# Fitting a nanobody to the surface of a sulfurtransferase

The surface this nanobody covers is a patch of β-strands bordered by loops, on a sulfurtransferase from Actinomycetes. Aromatic and aliphatic side chains lie across the strands, while the loops mix hydrophobic residues with charged ones.

Target sequence: MGVNYMVVAMDPTQQMIDAEAFLQAAQRRWPGCQAVVEDPATHISDATVVSPPDAPPFSVIHFPDNRFITTDAHPQVAAEIAAWIRSLHPDPSLVLWYTDEGFTGHTVLTPGITPTQIDHQWVDHRDHDPYTEYPQYVY

Starting nanobody: QLQLVESGGGLVQAGGSLRLSCTASGSPSLMGWFRQGPGKEREFVAVIFIAIGITYYVDSVKGRFTISRDNAKNTLYLQMNSLKSEDTAVYYCAAAVFGPNSRDYWGKGTRVTVSS

In silico complex, binder last:
């Protein structure tokens, strides 16, 4: 059972890169990937990247309003994708979280964070209720 | 396979309110509403990422529409207040399941007519 992971711009006044920039960055990062612009009349997401055929299979999906990027990659690769996404955003004031589809925990993606740090800095929401601790972001 | 059933559409006077419902047969990652007005292309209205609970809306409905979900009933709501004639449309419930086989799922739509 795959678990989806997400990178989220937690401040509603902030944004990540747009779909065009996302696809261009992905093509540089994964030569040979499939980069797809989605039709807004038929898709909730606006862009999809599928891993190259010679790499482990995964997808990375970008959403309108530029606040969500999701992946179905395995946890190790998902952390690598999250670090890559953070590296595309040098502004340290941009609040990015790495989380899972079930919102069972998160890591704050600080500039320069590594995949190892992402895994080690994971905050388990059973121990830290995000609705109490971060009411400005989630409610 | 995920199936979506909308309800709650109808005729309402401008300034009025209406609540749309959408029941899902599975466990989607996100759900939302789109609409298609007469002679127009279908357009985004609102979406909610289910577990994290974060929402976003098209600018034209901000402050008037609220998307919410009842997790126990697997039901998505769109509360529409201060309705305008330009809100007249068929409203479609939409859902997505993430992954390499990700697909968006759509309901058949429910008609909302706002009379002046």

Residues are numbered sequentially along each chain, without an antibody numbering scheme. Every structure and binding outcome here is a computational prediction, and none comes from an experiment.

At the start, the binder's CDR1 lies against target Ile44, Phe63 and Glu101, and its CDR2 covers target Met10, Phe68 and Phe103. CDR3 reaches target Asn4 and Thr70 and joins the framework in holding the target loop from Ala41 to Ile44. Each trial modifies the current lead, the best design up to that point.

## CDR3 and the target's loops

Problem: What happens when F98L and D104Q are made together in CDR3?

Solution: Predicted affinity is higher, and both mutations enter the current lead. Leu98 gives up the phenylalanine's contact with target Phe63, but stays against Asn4 and Thr70 and adds a hydrogen bond from its backbone to Asn4. Gln104 keeps the aspartate's contacts with target His43 and Ile44 and also bonds to the backbone of Thr42, which binder Trp106 stops doing. A longer, neutral amide that can donate hydrogen bonds plausibly suits exposed backbone, though this trial cannot divide the credit.

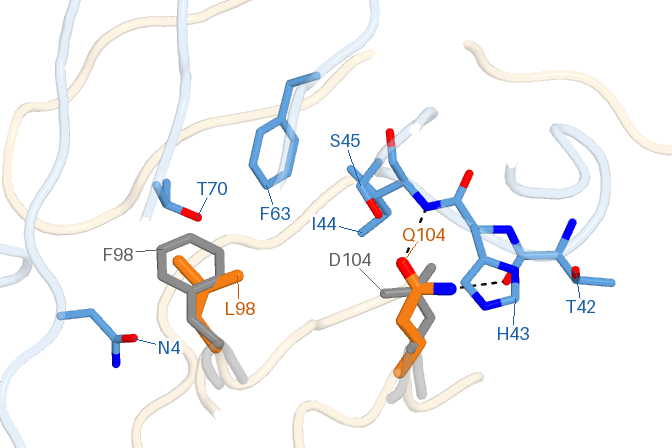
F98L and D104Q near target Asn4, Thr42, His43, Ile44, Phe63 and Thr70, with old side chains gray, new ones orange and target residues blue. Throughout, dashed lines are the polar contacts of just the one model drawn; only those that persist from model to model count as bonds in the text.

Problem: Does it matter if R103K exchanges one positive CDR3 side chain for another?

Solution: Predicted affinity is about the same, and the current lead stands. Neither residue makes a lasting contact with the target, so the exchange probably has little to act on.

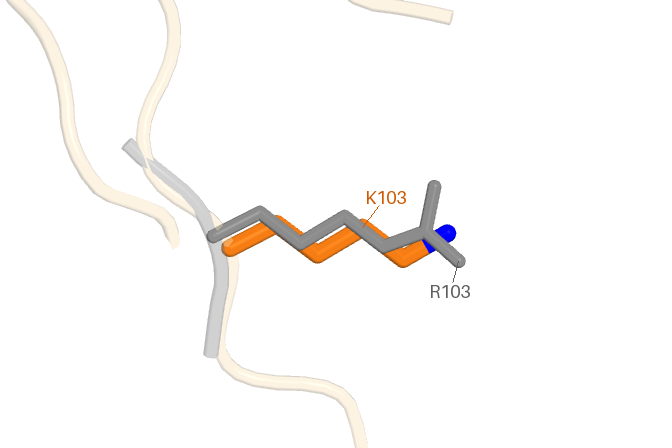
R103K, with no target residue close enough to be drawn.

Problem: How does the design fare with I54S in CDR2 and P100R in CDR3?

Solution: It is expected to be a stronger binder, and both mutations are kept. Pro100 only grazes target Asp72, whereas Arg100 forms a salt bridge with it, lies along Pro57 and Phe58, and hydrogen-bonds to the backbone of Pro57. Its own backbone also bonds to Asp72, consistent with gaining the amide hydrogen that proline lacks. The smaller Ser54 loses target Met10 but retains Phe68. Arginine looks the likelier source of the gain, although it is not tested alone.

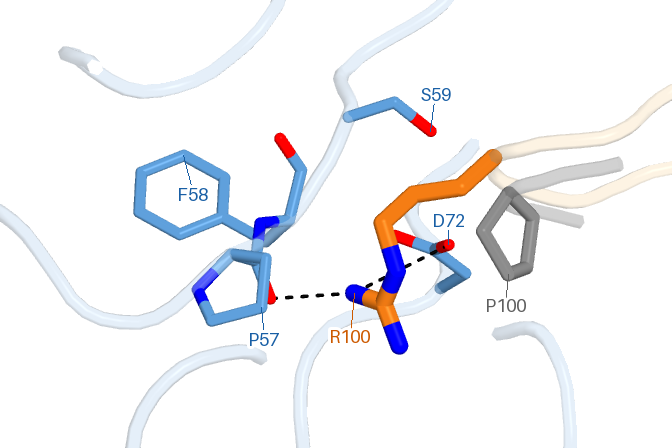
P100R beside target Pro57, Phe58, Ser59 and Asp72.

## CDR2 and the base of CDR3

Problem: What follows from trimming CDR2 with I52V while enlarging the base of CDR3 with A94R?

Solution: Predicted affinity is far lower, so the pair is dropped. Val52 still touches target Phe103 but no longer reaches Met10. Arg94 rests against target Ile44, which alanine hardly meets, and bonds to the backbone of Thr42. The cost may lie in lost hydrophobic cover, in a charge crowded beside a nonpolar residue, or in both.

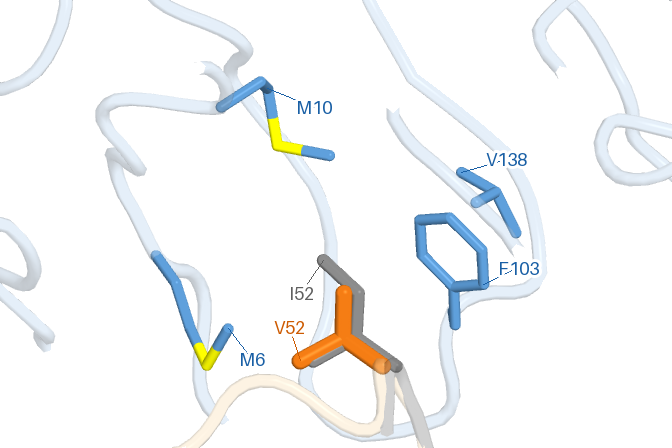
I52V among target Met6, Met10, Phe103 and Val138.

Problem: F49L replaces a CDR2 ring with a branched hydrophobic side chain. What is the effect?

Solution: A much weaker binder is expected, and Phe49 stays. Its ring spans target Met6, Phe63 and Phe68, while leucine keeps only Met6. New backbone hydrogen bonds from binder Ala51 and Ile52 do not make up the difference. Since this mutation comes alone, it suggests that the target's aromatic patch needs the reach and flat face of a ring.

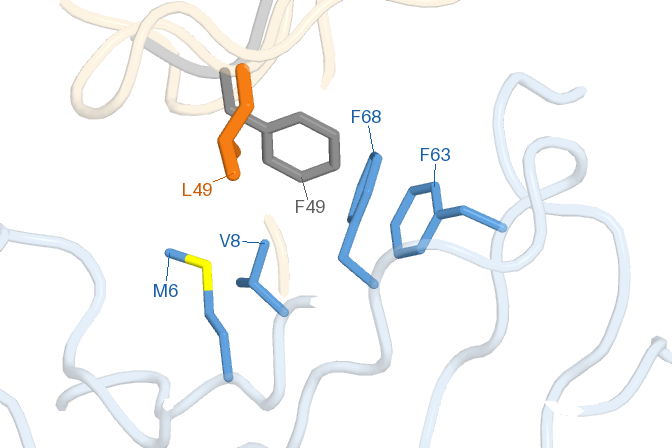
F49L with target Met6, Val8, Phe63 and Phe68.

Problem: Suppose A94W and S102F put aromatic side chains at two small CDR3 positions. How does binding respond?

Solution: Predicted affinity falls steeply, and neither is retained. Both new rings settle against target Ile44, whereas Ala94 only brushes it and Ser102 sits lightly by target Ile61. Meanwhile, binder Leu30 loses Ile44, and binder Arg100 loses its backbone bond to Asp72. Crowding around Ile44 may be disturbing the existing fit, with either ring potentially responsible.

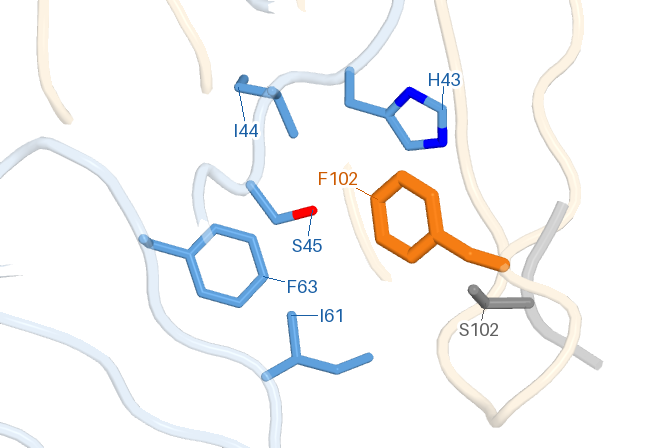
S102F near target His43, Ile44, Ser45, Ile61 and Phe63.

Problem: What about A96L, which enlarges another alanine early in CDR3?

Solution: This design has higher predicted affinity and becomes the current lead. Ala96 makes only glancing contact with target Ile44, but Leu96 reaches Phe63. Binder Leu30 and Val47 ease away from Ile44, and binder Phe34 picks up target Ala41. Leucine probably fills nonpolar space beside the Phe63 ring that alanine leaves open.

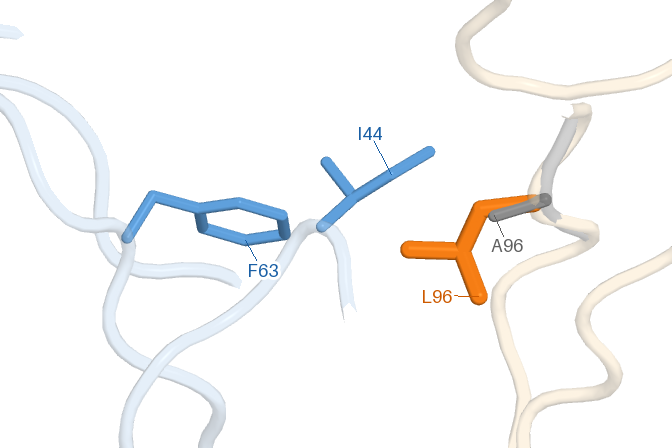
A96L beside target Ile44 and Phe63.

Problem: At the end of CDR2, what does removing a methyl group through T55S do?

Solution: Expected binding is essentially unchanged, so Thr55 remains. Both side chains merely skim target Arg67, and an added contact between binder Tyr56 and target Phe68 brings no evident benefit.

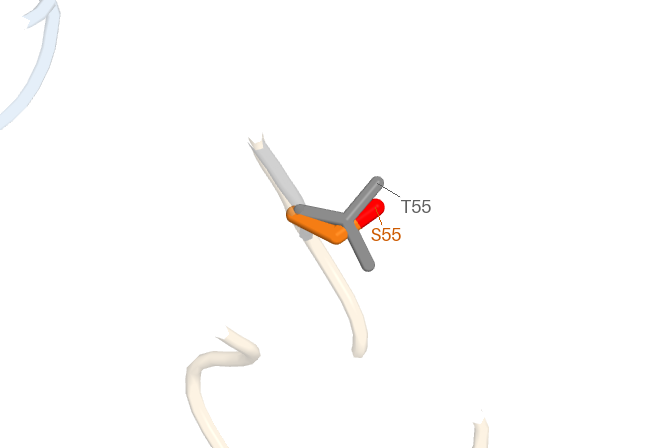
T55S, with no target residue near enough to appear.

## CDR1 and the surface around target Phe63

Problem: How do L30T in CDR1 and G99V in CDR3 act together?

Solution: The result is expected to be a far weaker binder and is set aside. Thr30 touches target Ile44 in place of Phe63. Val99 loses the glycine's backbone bond to target Asn4, and neighbouring Arg100 loses its hold on target Phe58 and Ser59. Binder Phe49 also parts from target Met6. A branched residue may distort a turn that glycine allows, though the polar threonine could contribute too.

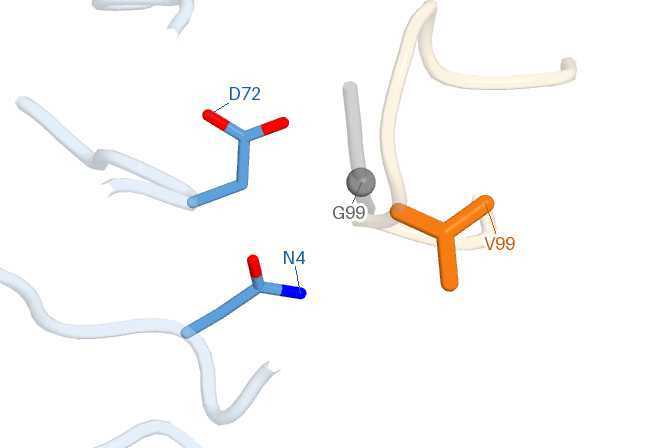
G99V near target Asn4 and Asp72.

Problem: S29R and L30K bring positive charges close to target Glu101. What is the outcome?

Solution: Predicted affinity is much lower, and the current lead is unchanged. Lys30 forms a salt bridge with Glu101 and touches target Phe63 and Thr70, but Arg29 loses the serine's hydrogen bond to Glu101. In CDR3, Leu98 loses its bond to target Asn4, and Arg100 lets go of target Phe58 and Ser59. The salt bridge may not repay these losses and the cost of stripping water from a charge.

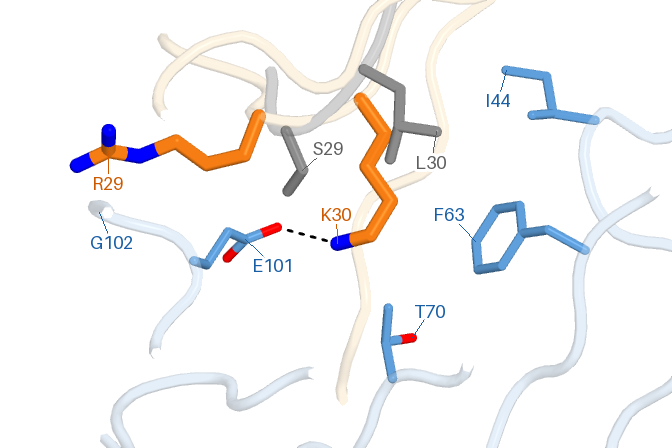
S29R and L30K with target Ile44, Phe63, Thr70, Glu101 and Gly102.

Problem: And if CDR1 receives the nonpolar mutations P28A and L30V?

Solution: Predicted affinity hardly moves, and the pair is not adopted. Position 28 has no persistent target contact with either residue. Val30 preserves the contact with target Phe63, suggesting that a smaller hydrophobic residue can serve here.

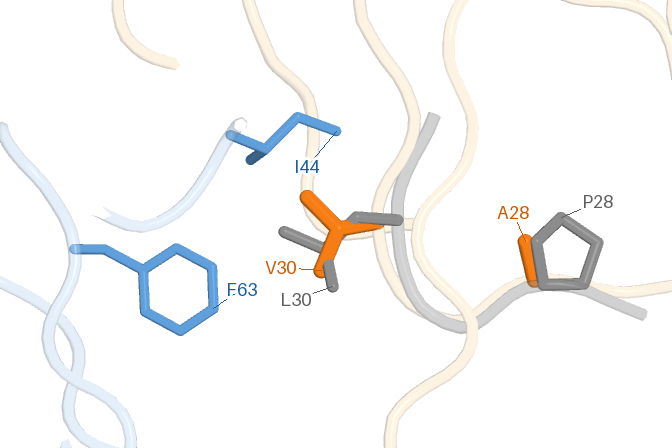
P28A and L30V, shown with target Ile44 and Phe63.

## Along CDR3

Problem: What comes of combining V47A, just before CDR2, with S102K in CDR3?

Solution: The design is expected to bind about as well as the current lead, which stays. Position 47 is only in faint contact with target Ile44 either way. Lys102 lies more fully against target Ile61 than serine does, and adds a salt bridge to Glu38 and a hydrogen bond to Thr48. However, backbone bonds from binder Leu98 to target Asn4 and from binder Arg100 to target Ser59 disappear, so gains and losses may cancel.

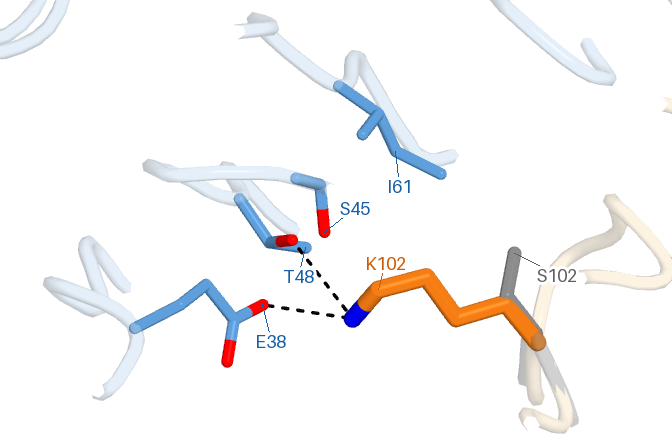
S102K among target Glu38, Ser45, Thr48 and Ile61.

Problem: Q104S keeps this position polar but shortens it. How does that compare?

Solution: Predicted affinity is lower, so Gln104 is retained. Glutamine bonds to the backbone of target Thr42 and Ile44 and rests against His43 and Ile44, while serine scarcely reaches any of them. Length appears necessary to deliver a polar group to this loop.

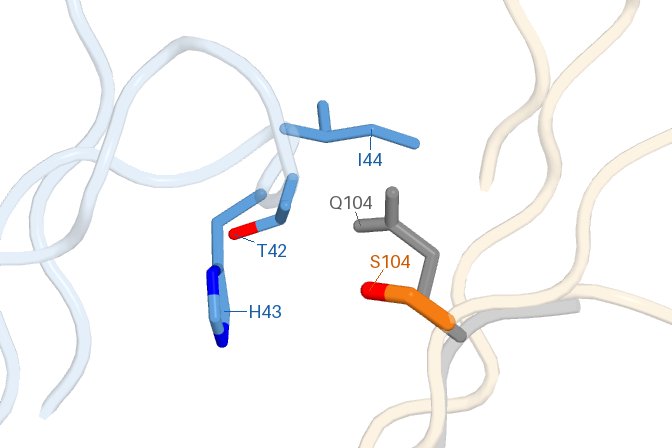
Q104S beside target Thr42, His43 and Ile44.

Problem: What if L98F and R100P restore two starting residues in the current lead?

Solution: The model points to a weaker binder, and the reversal is discarded. Phe98 adds contacts with target Phe63 and Glu101 but loses the backbone bond to Asn4. Pro100 gives up the arginine's network with target Pro57, Phe58, Ser59 and Asp72, leaving only a light touch on Asp72. This supports Leu98 and Arg100 as a pair without separating their effects.

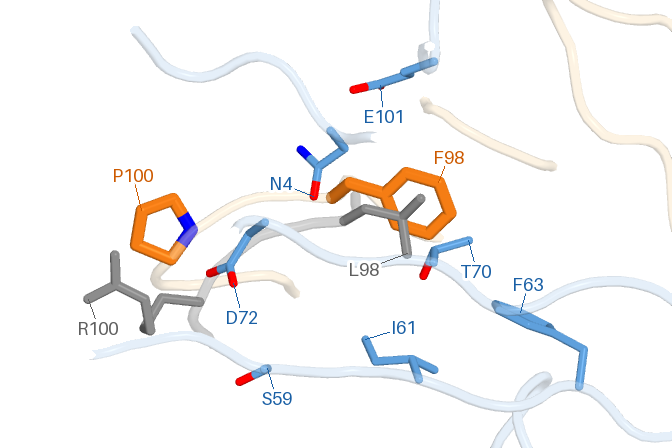
L98F and R100P with target Asn4, Ser59, Phe63, Thr70, Asp72 and Glu101.

## Aliphatic side chains in CDR1 and CDR2

Problem: What does L30V do on its own?

Solution: It leaves predicted affinity about level, and Leu30 stays. This time valine contacts target Ile44 rather than Phe63, and binder Leu96 also gains Ile44, while binder Leu98 loses its bond to target Asn4. Position 30 seems able to use either hydrophobic partner.

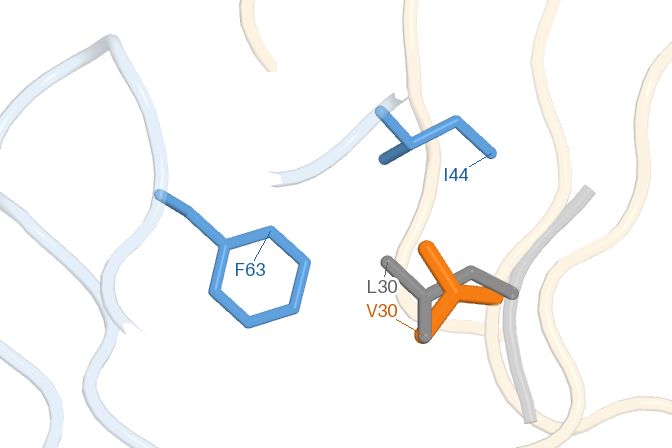
L30V near target Ile44 and Phe63.

Problem: How does shortening a CDR2 side chain with I50V affect the design?

Solution: No real change in affinity is predicted, and the mutation is not carried forward. Although it sits next to Phe49 in the binder, position 50 holds no steady target contact as either isoleucine or valine.

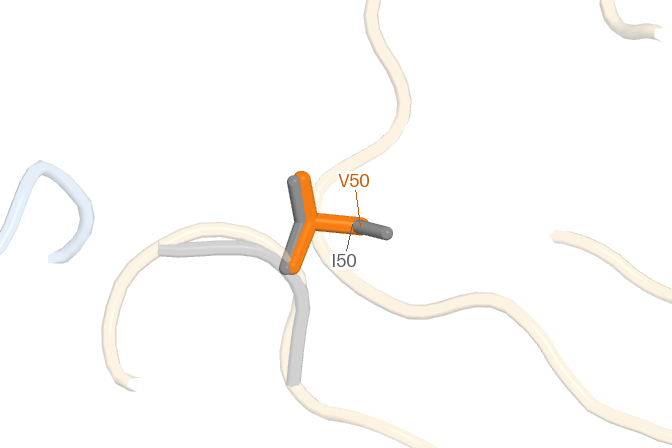
I50V, with no target residue within drawing distance.

## The whole interface

The best design overall carries I54S, A96L, F98L, P100R and D104Q. Its predicted affinity is far higher than that of the starting nanobody, and its interface is modelled with confidence.

Final sequence: QLQLVESGGGLVQAGGSLRLSCTASGSPSLMGWFRQGPGKEREFVAVIFIAIGSTYYVDSVKGRFTISRDNAKNTLYLQMNSLKSEDTAVYYCAALVLGRNSRQYWGKGTRVTVSS

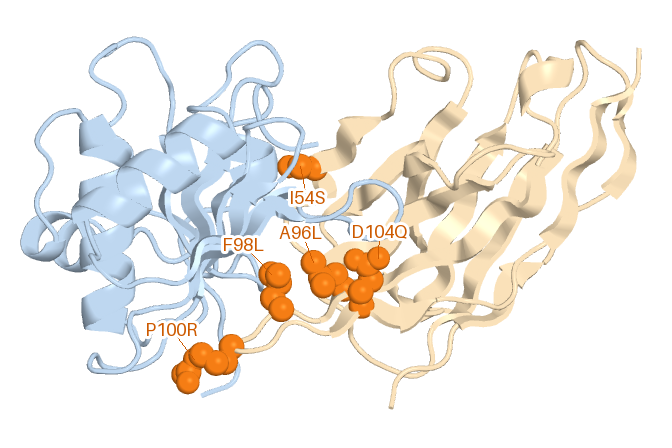
The final complex, with the target pale blue, the binder pale orange and side chains that differ from the start as orange spheres.

What does this target want from a binder? Over the strands, the predictions favor hydrophobic cover: an aromatic ring at binder position 49 across target Met6, Phe63 and Phe68, leucine at 96 against Phe63, and leucine or valine at 30. Binder Ile52 extends that cover to target Val8, Met10 and Phe103.

Around the edge, they favor polar side chains with reach, namely glutamine at 104 for the backbone of target Thr42 and Ile44, and probably arginine at 100 for target Asp72. The favored design also keeps binder Leu98 and Gly99 bonded through their backbones to target Asn4, and binder Ser29 bonded to target Glu101.

The predictions argue against shrinking binder Phe49 or Gln104. Less certainly, because the mutations come in pairs, they disfavor bulky residues at 94, polar or charged residues at 30, and branching at 99. Conservative changes at 50, 55 and 103 make little difference, and a new salt bridge seems to offer little when it comes at the expense of CDR3's backbone hydrogen bonds.